Scientist: This site asks a binder to cover exposed leucine, valine and isoleucine side chains while accommodating the lysines and asparagine beside them. The target is a type IV toxin-antitoxin system AbiEi family antitoxin domain-containing protein from Desulfobacula sp.

Target sequence: MLGNEYNKPYNKFVLANLIYGPSYITAQTAMAFWNMIPERVELTISMTMKRKKQFETPVGEFSYLYCPKKAFNIGVQLEDTGGQKSFLIASPEKALCDMTAMQTHISTKREMKEFLELMRLDDSVSKNFDLSLLEEIKTGYRRQRIKLLLNCLKEDYV

Starting minibinder, 65 residues: MDEDKSFSDVLIDFLEAAAAGDREEARRLARILQRRMESSGEYFELLIETVQELLREEGLEPAEI

The predicted pose of the binder on its target:
Amino acid sequence: MLGNEYNKPYNKFVLANLIYGPSYITAQTAMAFWNMIPERVELTISMTMKRKKQFETPVGEFSYLYCPKKAFNIGVQLEDTGGQKSFLIASPEKALCDMTAMQTHISTKREMKEFLELMRLDDSVSKNFDLSLLEEIKTGYRRQRIKLLLNCLKEDYV
Amino acid sequence: MDEDKSFSDVLIDFLEAAAAGDREEARRLARILQRRMESSGEYFELLIETVQELLREEGLEPAEI
């Protein structure tokens, strides 16, 4: 169940997919949707293969960040919430990877572990990550930071 | 001039007009969006319903289309 500010979050996510597509909900926005983090998230964050953009609207702010083409479709799922409404959103694994890809300050294992601890990522969520999916995302991103993320997750997977 | 704007920009303009209760402008922009979405009337109706529901959720009275 989403937080109280998202009484009907699918309308906002459907709109996000329509404003600037193709795109999918991700990062902190998706992580909050999946109850991976305790924080409320007011910004609607999406990934796109196009130029990054930001829109301020009467119903909130919508941010679109760049995702490499080879990673774009990996770990994206369609949420059908009834009422003929659906939206594209990153899986828990992909949302964490997308969030981590944005952290340009992280270059060491210690920094990655501190980032994961600061996020207060729920152990029950990380223990259930699909490792095969994580490997596919790593391959699509081709970014050292994502490789570092996976190494840290595998060490603490227990 | 609206024909020179991206789909995204026209949609944002529509959101603003609908939120302001500007029925004439909202209807005008809705027609532009409908033309650009001509491949599926279902997508256009979904867009309109979604915008109206979201504005009501935010406590606004959207312009009727």
């Amino acid at each position: 169940m989403l937080g109280n500010e998202y009484n009907k979050p699918y309308n906002k996510f459907v709109l996000a997919n329509l404003i600037y597509g193709p795109s999918y909900i991700t990062a902190q926005t998706a992580m909050a949707f999946w109850n991976m983090i305790p924080e409320r998230v007011e910004l609607t964050i999406s990934m796109t293969m196009k130029r990054k953009k930001q829109f301020e609207t009467p119903v909130g702010e919508f941010s679109y960040l760049y995702c490499p083409k080879k990673a774009f479709n990996i770990g994206v799922q369609l949420e059908d919430t009834g009422g003929q409404k659906s939206f594209l959103i990153a899986s828990p694994e992909k949302a964490l990877c997308d969030m981590t890809a944005m952290q340009t300050h992280i270059s060491t294992k210690r920094e990655m572990k501190e980032f994961l601890e600061l996020m207060r990522l729920d152990d029950s969520v990380s223990k259930n990550f699909d490792l095969s999916l994580l490997e596919e995302i790593k391959t699509g991103y081709r970014r050292q930071r994502i490789k570092l993320l996976l190494n840290c997750l595998k060490e603490d997977y227990v | 001039m609206d024909e020179d704007k991206s789909f995204s920009d026209v949609l944002i303009d529509f959101l603003e007009a609908a939120a302001a209760g500007d029925r004439e402008e909202a209807r005008r922009l809705a027609r532009i969006l409908q033309r650009r979405m001509e491949s599926s009337g279902e997508y256009f109706e979904l867009l309109i319903e979604t915008v109206q529901e979201l504005l009501r959720e935010e406590g606004l009275e959207p312009a009727e289309i």

Colleague: Every structure here is computed, and every effect on binding is judged from those models rather than measured. The binder's first helix lies against target Ile19, Phe55 and Pro58, and its third against target Asn11, Val14 and Val59.

Scientist: What does Tyr43Phe do in the binder's third helix?

Colleague: Tyr43 has no consistent target partner, and predicted binding is essentially unchanged. Phenylalanine finds none either, so the starting design remains the running best.

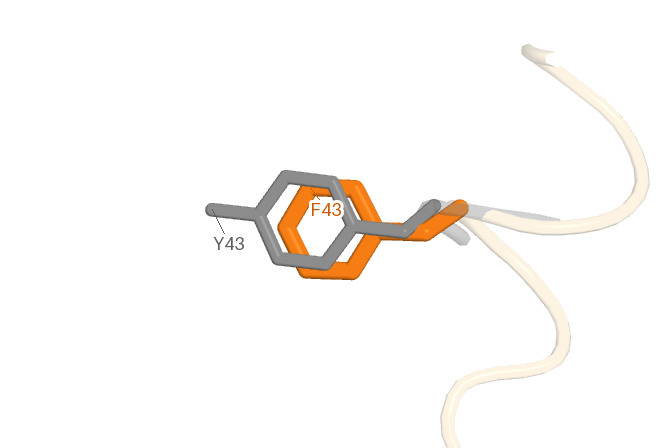
Tyr43Phe is shown with the old side chain gray and the new orange; target residues, blue elsewhere, are too distant to draw. These views use one predicted model apiece and draw its polar contacts as dashes; the text goes by what most predictions agree on, which may be fewer bonds.

Scientist: And Leu54Phe, further along that helix?

Colleague: Leu54 nestles among target Asn11, Lys12, Leu15 and Val59. The candidate ranks lower. The ring reaches target Phe62 but leaves Asn11, and the first helix loses contacts, suggesting that the extra bulk disturbs the fit.

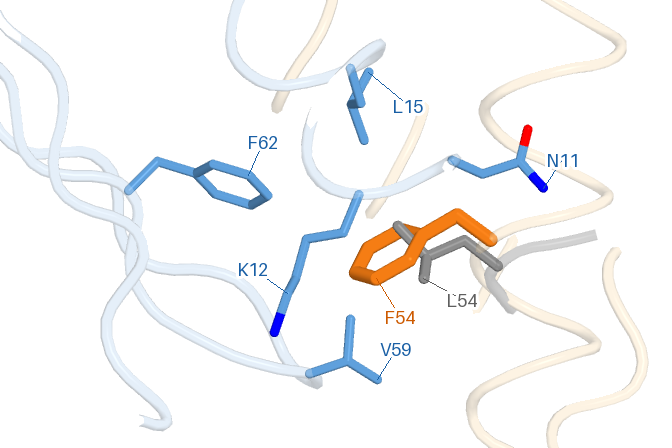
Leu54Phe appears among target Asn11, Lys12, Leu15, Val59 and Phe62.

Scientist: What about Lys5Leu, in the opening loop?

Colleague: Lys5 makes no lasting target contact. The modelled interaction stays about the same. Leucine only grazes target Lys53, probably burying too little surface to matter.

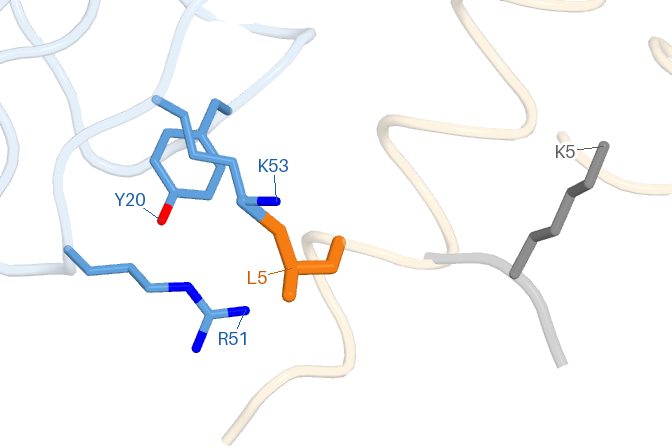
Lys5Leu is overlaid near target Tyr20, Arg51 and Lys53.

Scientist: Binder Thr50, in the third helix, touches target Asn11 and Val14. How does Thr50Gln fare?

Colleague: Predicted binding is greatly reduced, and the binder has no reliable placement. A longer polar side chain may be hard to bury against valine.

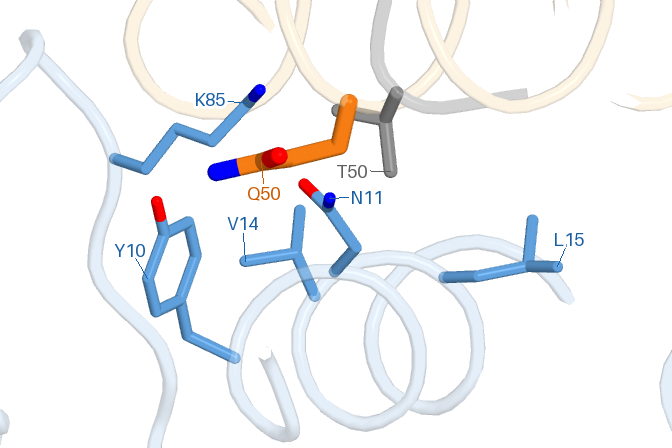
Thr50Gln is overlaid on the earlier pose beside target Asn11, Val14 and Leu15.

Scientist: Take Leu15Ile + Thr50Phe + Gln52Lys + Leu54Arg.

Colleague: Binder Leu15, in the first helix, meets the target's own Leu15 and Thr57. Thr50 and Leu54 flank target Asn11, while Gln52 has no regular partner. This ranks far lower, with no dependable complex. Burying arginine's charge could be costly, but no single change can be blamed.

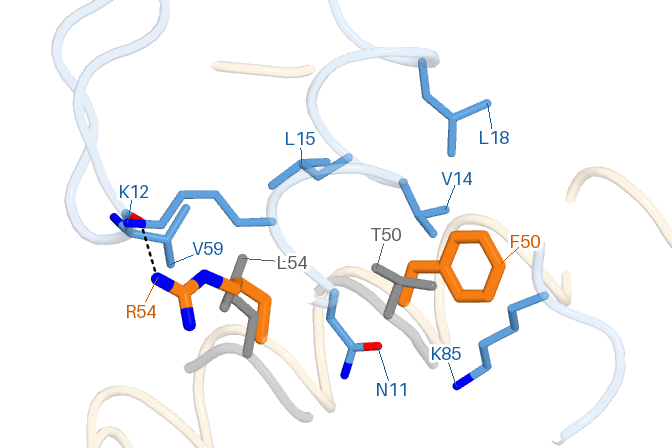
Leu54Arg and Thr50Phe appear with target Asn11, Val14, Leu15 and Val59.

Scientist: And Leu11Met + Glu16Leu + Leu47Pro + Glu58Gln?

Colleague: In the first helix, Leu11 touches target Ile19 and Glu16 target Pro58. In the third, Leu47 touches target Leu18 and Glu58 target Val59. The candidate is far inferior by the score, and its docking is uncertain. Proline, lacking a backbone amide hydrogen, may disrupt the helix, though its effect is not isolated.

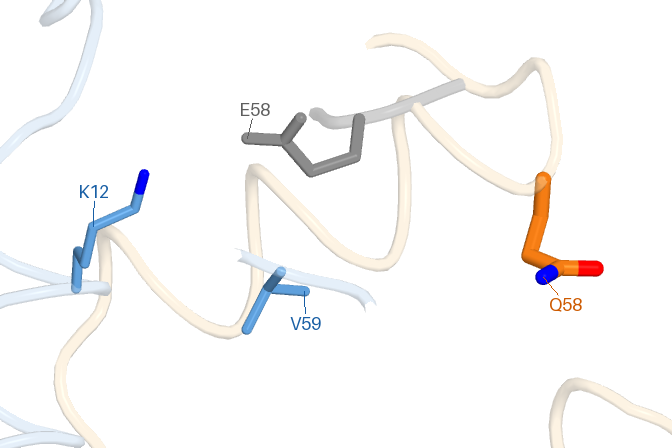
Glu58Gln is placed on the earlier pose near target Lys12 and Val59.

Scientist: Leu55, in the binder's third helix, rests on target Val59. What happens with Leu55Arg?

Colleague: The modelled interaction gets much weaker. Arginine does not keep that contact, and binder Glu58 also leaves the valine. This nonpolar spot apparently suits leucine better than a long, charged side chain.

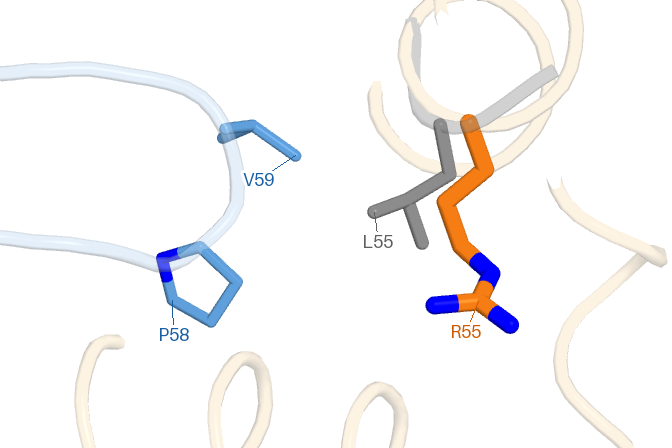
Leu55Arg is shown with target Pro58 and Val59.

Scientist: How about Leu15Tyr in the binder?

Colleague: The leucine lies against target Leu15 and Thr57. Predicted binding drops sharply, and no trustworthy arrangement emerges. There may be no room for a ring with a polar tip.

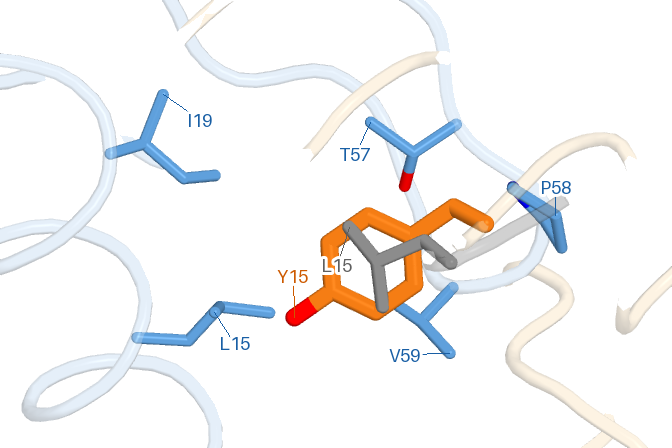
Leu15Tyr is overlaid on the earlier pose among target Leu15, Ile19, Thr57 and Val59.

Scientist: What does Thr50Ile do where threonine meets target Asn11 and Val14?

Colleague: The modelled interaction gets stronger, making this the running best. Isoleucine keeps both partners, although binder Glu57 loses its hydrogen bond to target Asn11 and Leu46 loosens from target Lys85. It retains threonine's branching near the backbone without the hydroxyl, which probably suits the valine.

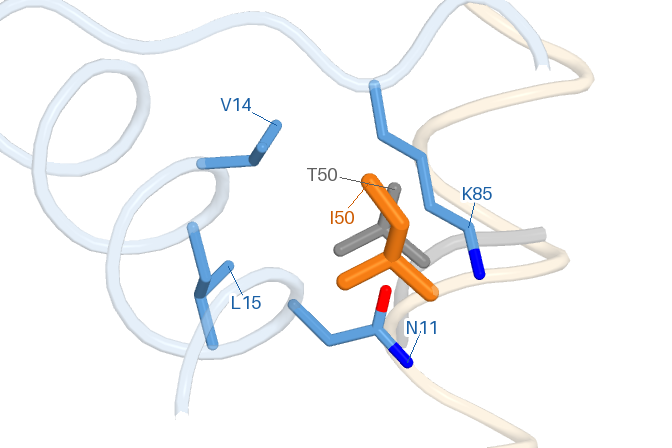
Thr50Ile sits beside target Asn11, Val14, Leu15 and Lys85.

Scientist: With Ile50 carried forward, what about Met37Lys in the second helix?

Colleague: Met37 has no persistent target contact. The candidate ranks far lower. Lysine has none either, so contacts do not explain it; the charge might disturb the binder's own packing.

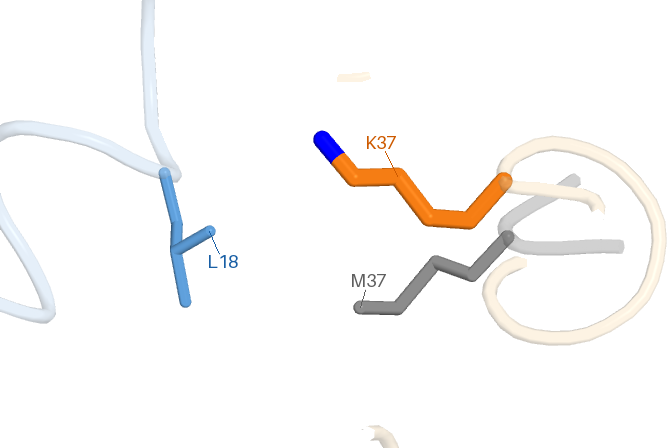
Met37Lys is shown with target Leu18.

Scientist: Consider Glu16Lys + Glu38Gly + Tyr43Phe + Leu46Met.

Colleague: Glu16 touches target Pro58, and Glu38, in a loop, has no partner. Tyr43 now rests on target Leu18, while Leu46, also in the third helix, skims target Gly83, Gln84 and Lys85. Predicted binding is improved, and all four enter the running best. Lys16 and Phe43 keep the old contacts, Gly38 makes none, and Met46 settles against target Lys85. Flexible methionine may fit along that lysine's carbon chain, but the credit belongs to the set.

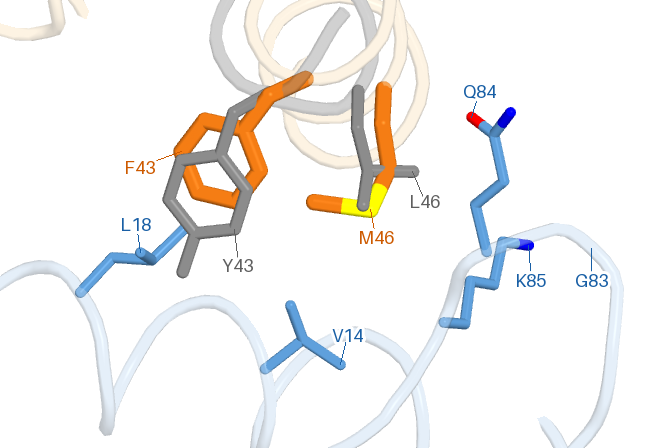
Leu46Met and Tyr43Phe appear with target Val14, Leu18, Gln84 and Lys85.

Scientist: Binder Leu54 still contacts target Asn11, Lys12, Leu15 and Val59. What of Leu54Tyr?

Colleague: By the score, it is far inferior. The binder shifts, with tyrosine touching target Pro58 and Val59 and hydrogen bonding to the proline's backbone. Binder Ile50 loses target Val14, and Leu55 and Glu58 lose target Val59. The new bond seems poor compensation for that packing.

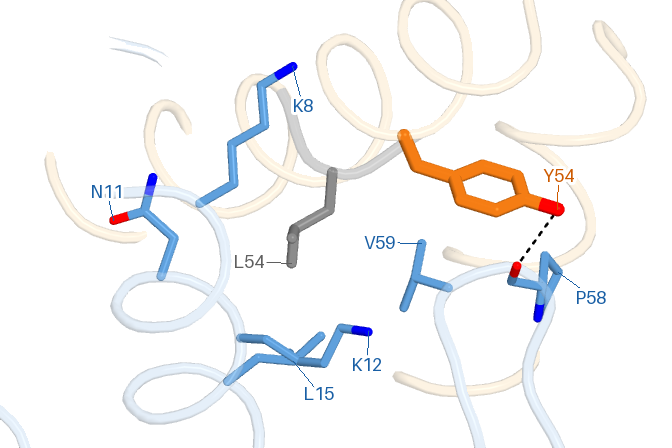
Leu54Tyr is drawn with target Asn11, Leu15, Pro58 and Val59.

Scientist: And Lys16Asn + Glu42Ser + Glu53Tyr + Leu60Met?

Colleague: Lys16 rests on target Pro58, which loop residue Leu60 brushes. In the third helix, Glu42 grazes target Gln84, while Glu53 hydrogen bonds to target Asn11 and forms a salt bridge with target Lys85. The modelled interaction weakens greatly. In a shifted pose, Tyr53 lies against target Lys8, Pro9 and Tyr10. Asn16 keeps the proline, Ser42 skims target Lys85, and Met60 has no partner. Losing Glu53's polar bonds is a plausible cause, though not an isolated one.

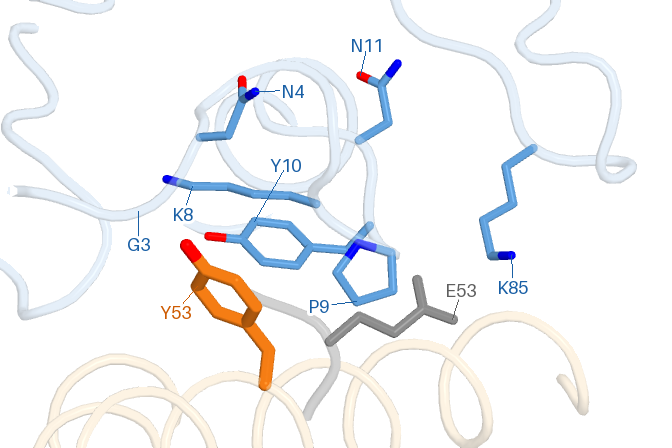
Glu53Tyr appears with target Lys8, Pro9, Tyr10, Asn11 and Lys85.

Scientist: What comes of Gln52Asn in the third helix?

Colleague: Gln52 does not consistently reach the target. The candidate ranks higher and becomes the running best. Asparagine makes no contact either, but binder Glu49 gains a salt bridge to target Lys85, while binder Leu15 parts from target Leu15. The benefit is presumably indirect.

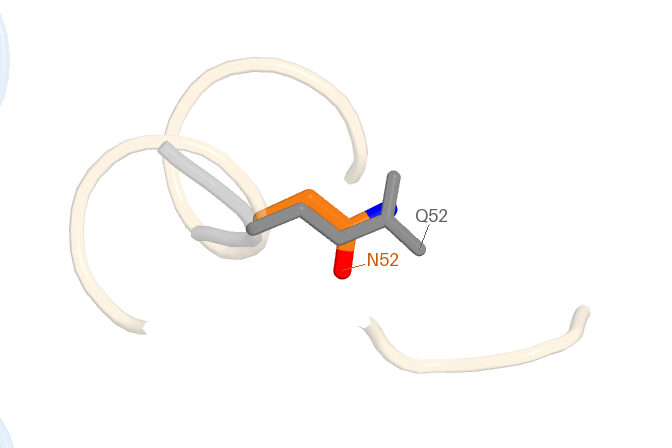
Gln52Asn is shown with no target residue close enough to draw.

Scientist: Binder Leu15 now touches target Thr57 and Val59. How does Leu15Gln compare?

Colleague: Predicted binding is much reduced, leaving no credible pose. An amide here probably gives up water without finding replacement hydrogen bonds.

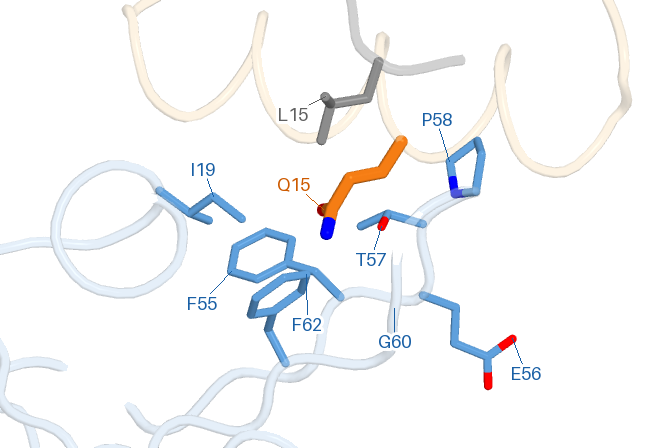
Leu15Gln is placed on the earlier pose near target Ile19, Phe55 and Thr57.

Scientist: And Leu54Asn, replacing the leucine amid target Asn11, Lys12, Leu15 and Val59?

Colleague: It ranks far lower, and the binder cannot be placed with confidence. Asparagine is smaller and polar. Since the aromatic replacements also fall short, both shape and nonpolar character seem to matter.

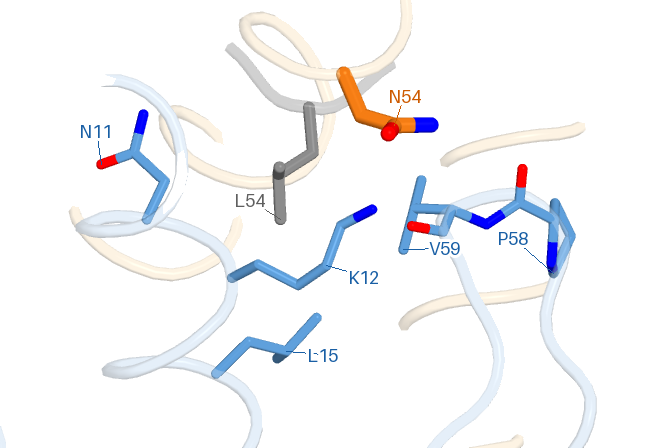
Leu54Asn is overlaid on the earlier pose among target Asn11, Lys12, Leu15 and Val59.

Scientist: What about Phe14Tyr + Leu33Met + Ile50Leu + Glu57Arg?

Colleague: Phe14 and Leu33, in the first and second helices, lack target partners. Ile50 now touches target Asn11, Val14, Leu15 and Lys85, and Glu57, in the third helix, grazes target Lys8 and Asn11. The modelled interaction gets far weaker. Tyr14 and Met33 stay off the target, Leu50 keeps the same neighbours, and Arg57 hydrogen bonds to target Lys8's backbone. Binder Glu49 loses its salt bridge, Leu11 loses target Leu18, and Met46 trades target Val14 for Lys85. These losses may outweigh the gains, but the responsible change is unclear.

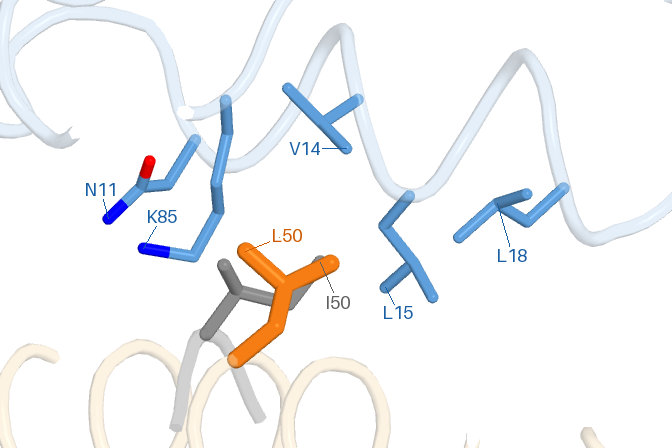
Ile50Leu sits among target Asn11, Val14, Leu15, Leu18 and Lys85.

Scientist: Binder Lys16 lies against target Pro58. What does Lys16Leu do?

Colleague: That candidate is far inferior by the score. Leucine still touches the proline, while binder Met46 loses target Val14. The contacts hardly explain so large a drop; perhaps this position prefers a side chain with a water-friendly tip.

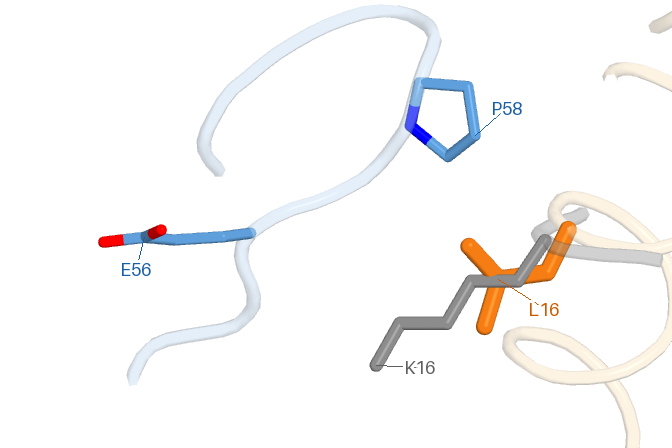
Lys16Leu is drawn beside target Glu56 and Pro58.

Scientist: Which design is best overall?

Colleague: The one carrying Glu16Lys + Glu38Gly + Tyr43Phe + Leu46Met + Thr50Ile + Gln52Asn. It ranks far above the start, with a confidently predicted interface.

Final sequence: MDEDKSFSDVLIDFLKAAAAGDREEARRLARILQRRMGSSGEFFEMLIEIVNELLREEGLEPAEI

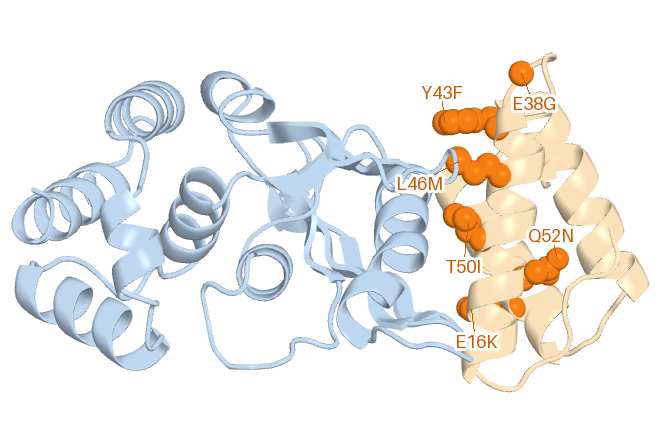
The final complex shows the target in pale blue and the binder in pale orange, with changed side chains as orange spheres.

Scientist: So what does this target want from a binder?

Colleague: The predictions favor a closely fitted aliphatic face across two helices. On the first, Leu11 and Ile12 cover target Ile19, Leu15 meets target Thr57 and Val59, and Lys16 and Ala19 meet target Pro58. On the third, nonpolar, branched Ile50 joins Met46 on target Val14, while Leu54 and Leu55 cover target Val59. Polar bonds border this face: binder Ser8 to target Ile19's backbone, Glu53 to target Asn11, and both Glu49 and Glu53 to target Lys85.

On the binder, the models disfavor aromatic rings or amides at positions 15 and 54, glutamine at 50, arginine at 55 and leucine at 16. Positions away from the target matter too: the predictions favor methionine over lysine at 37, and asparagine over glutamine at 52.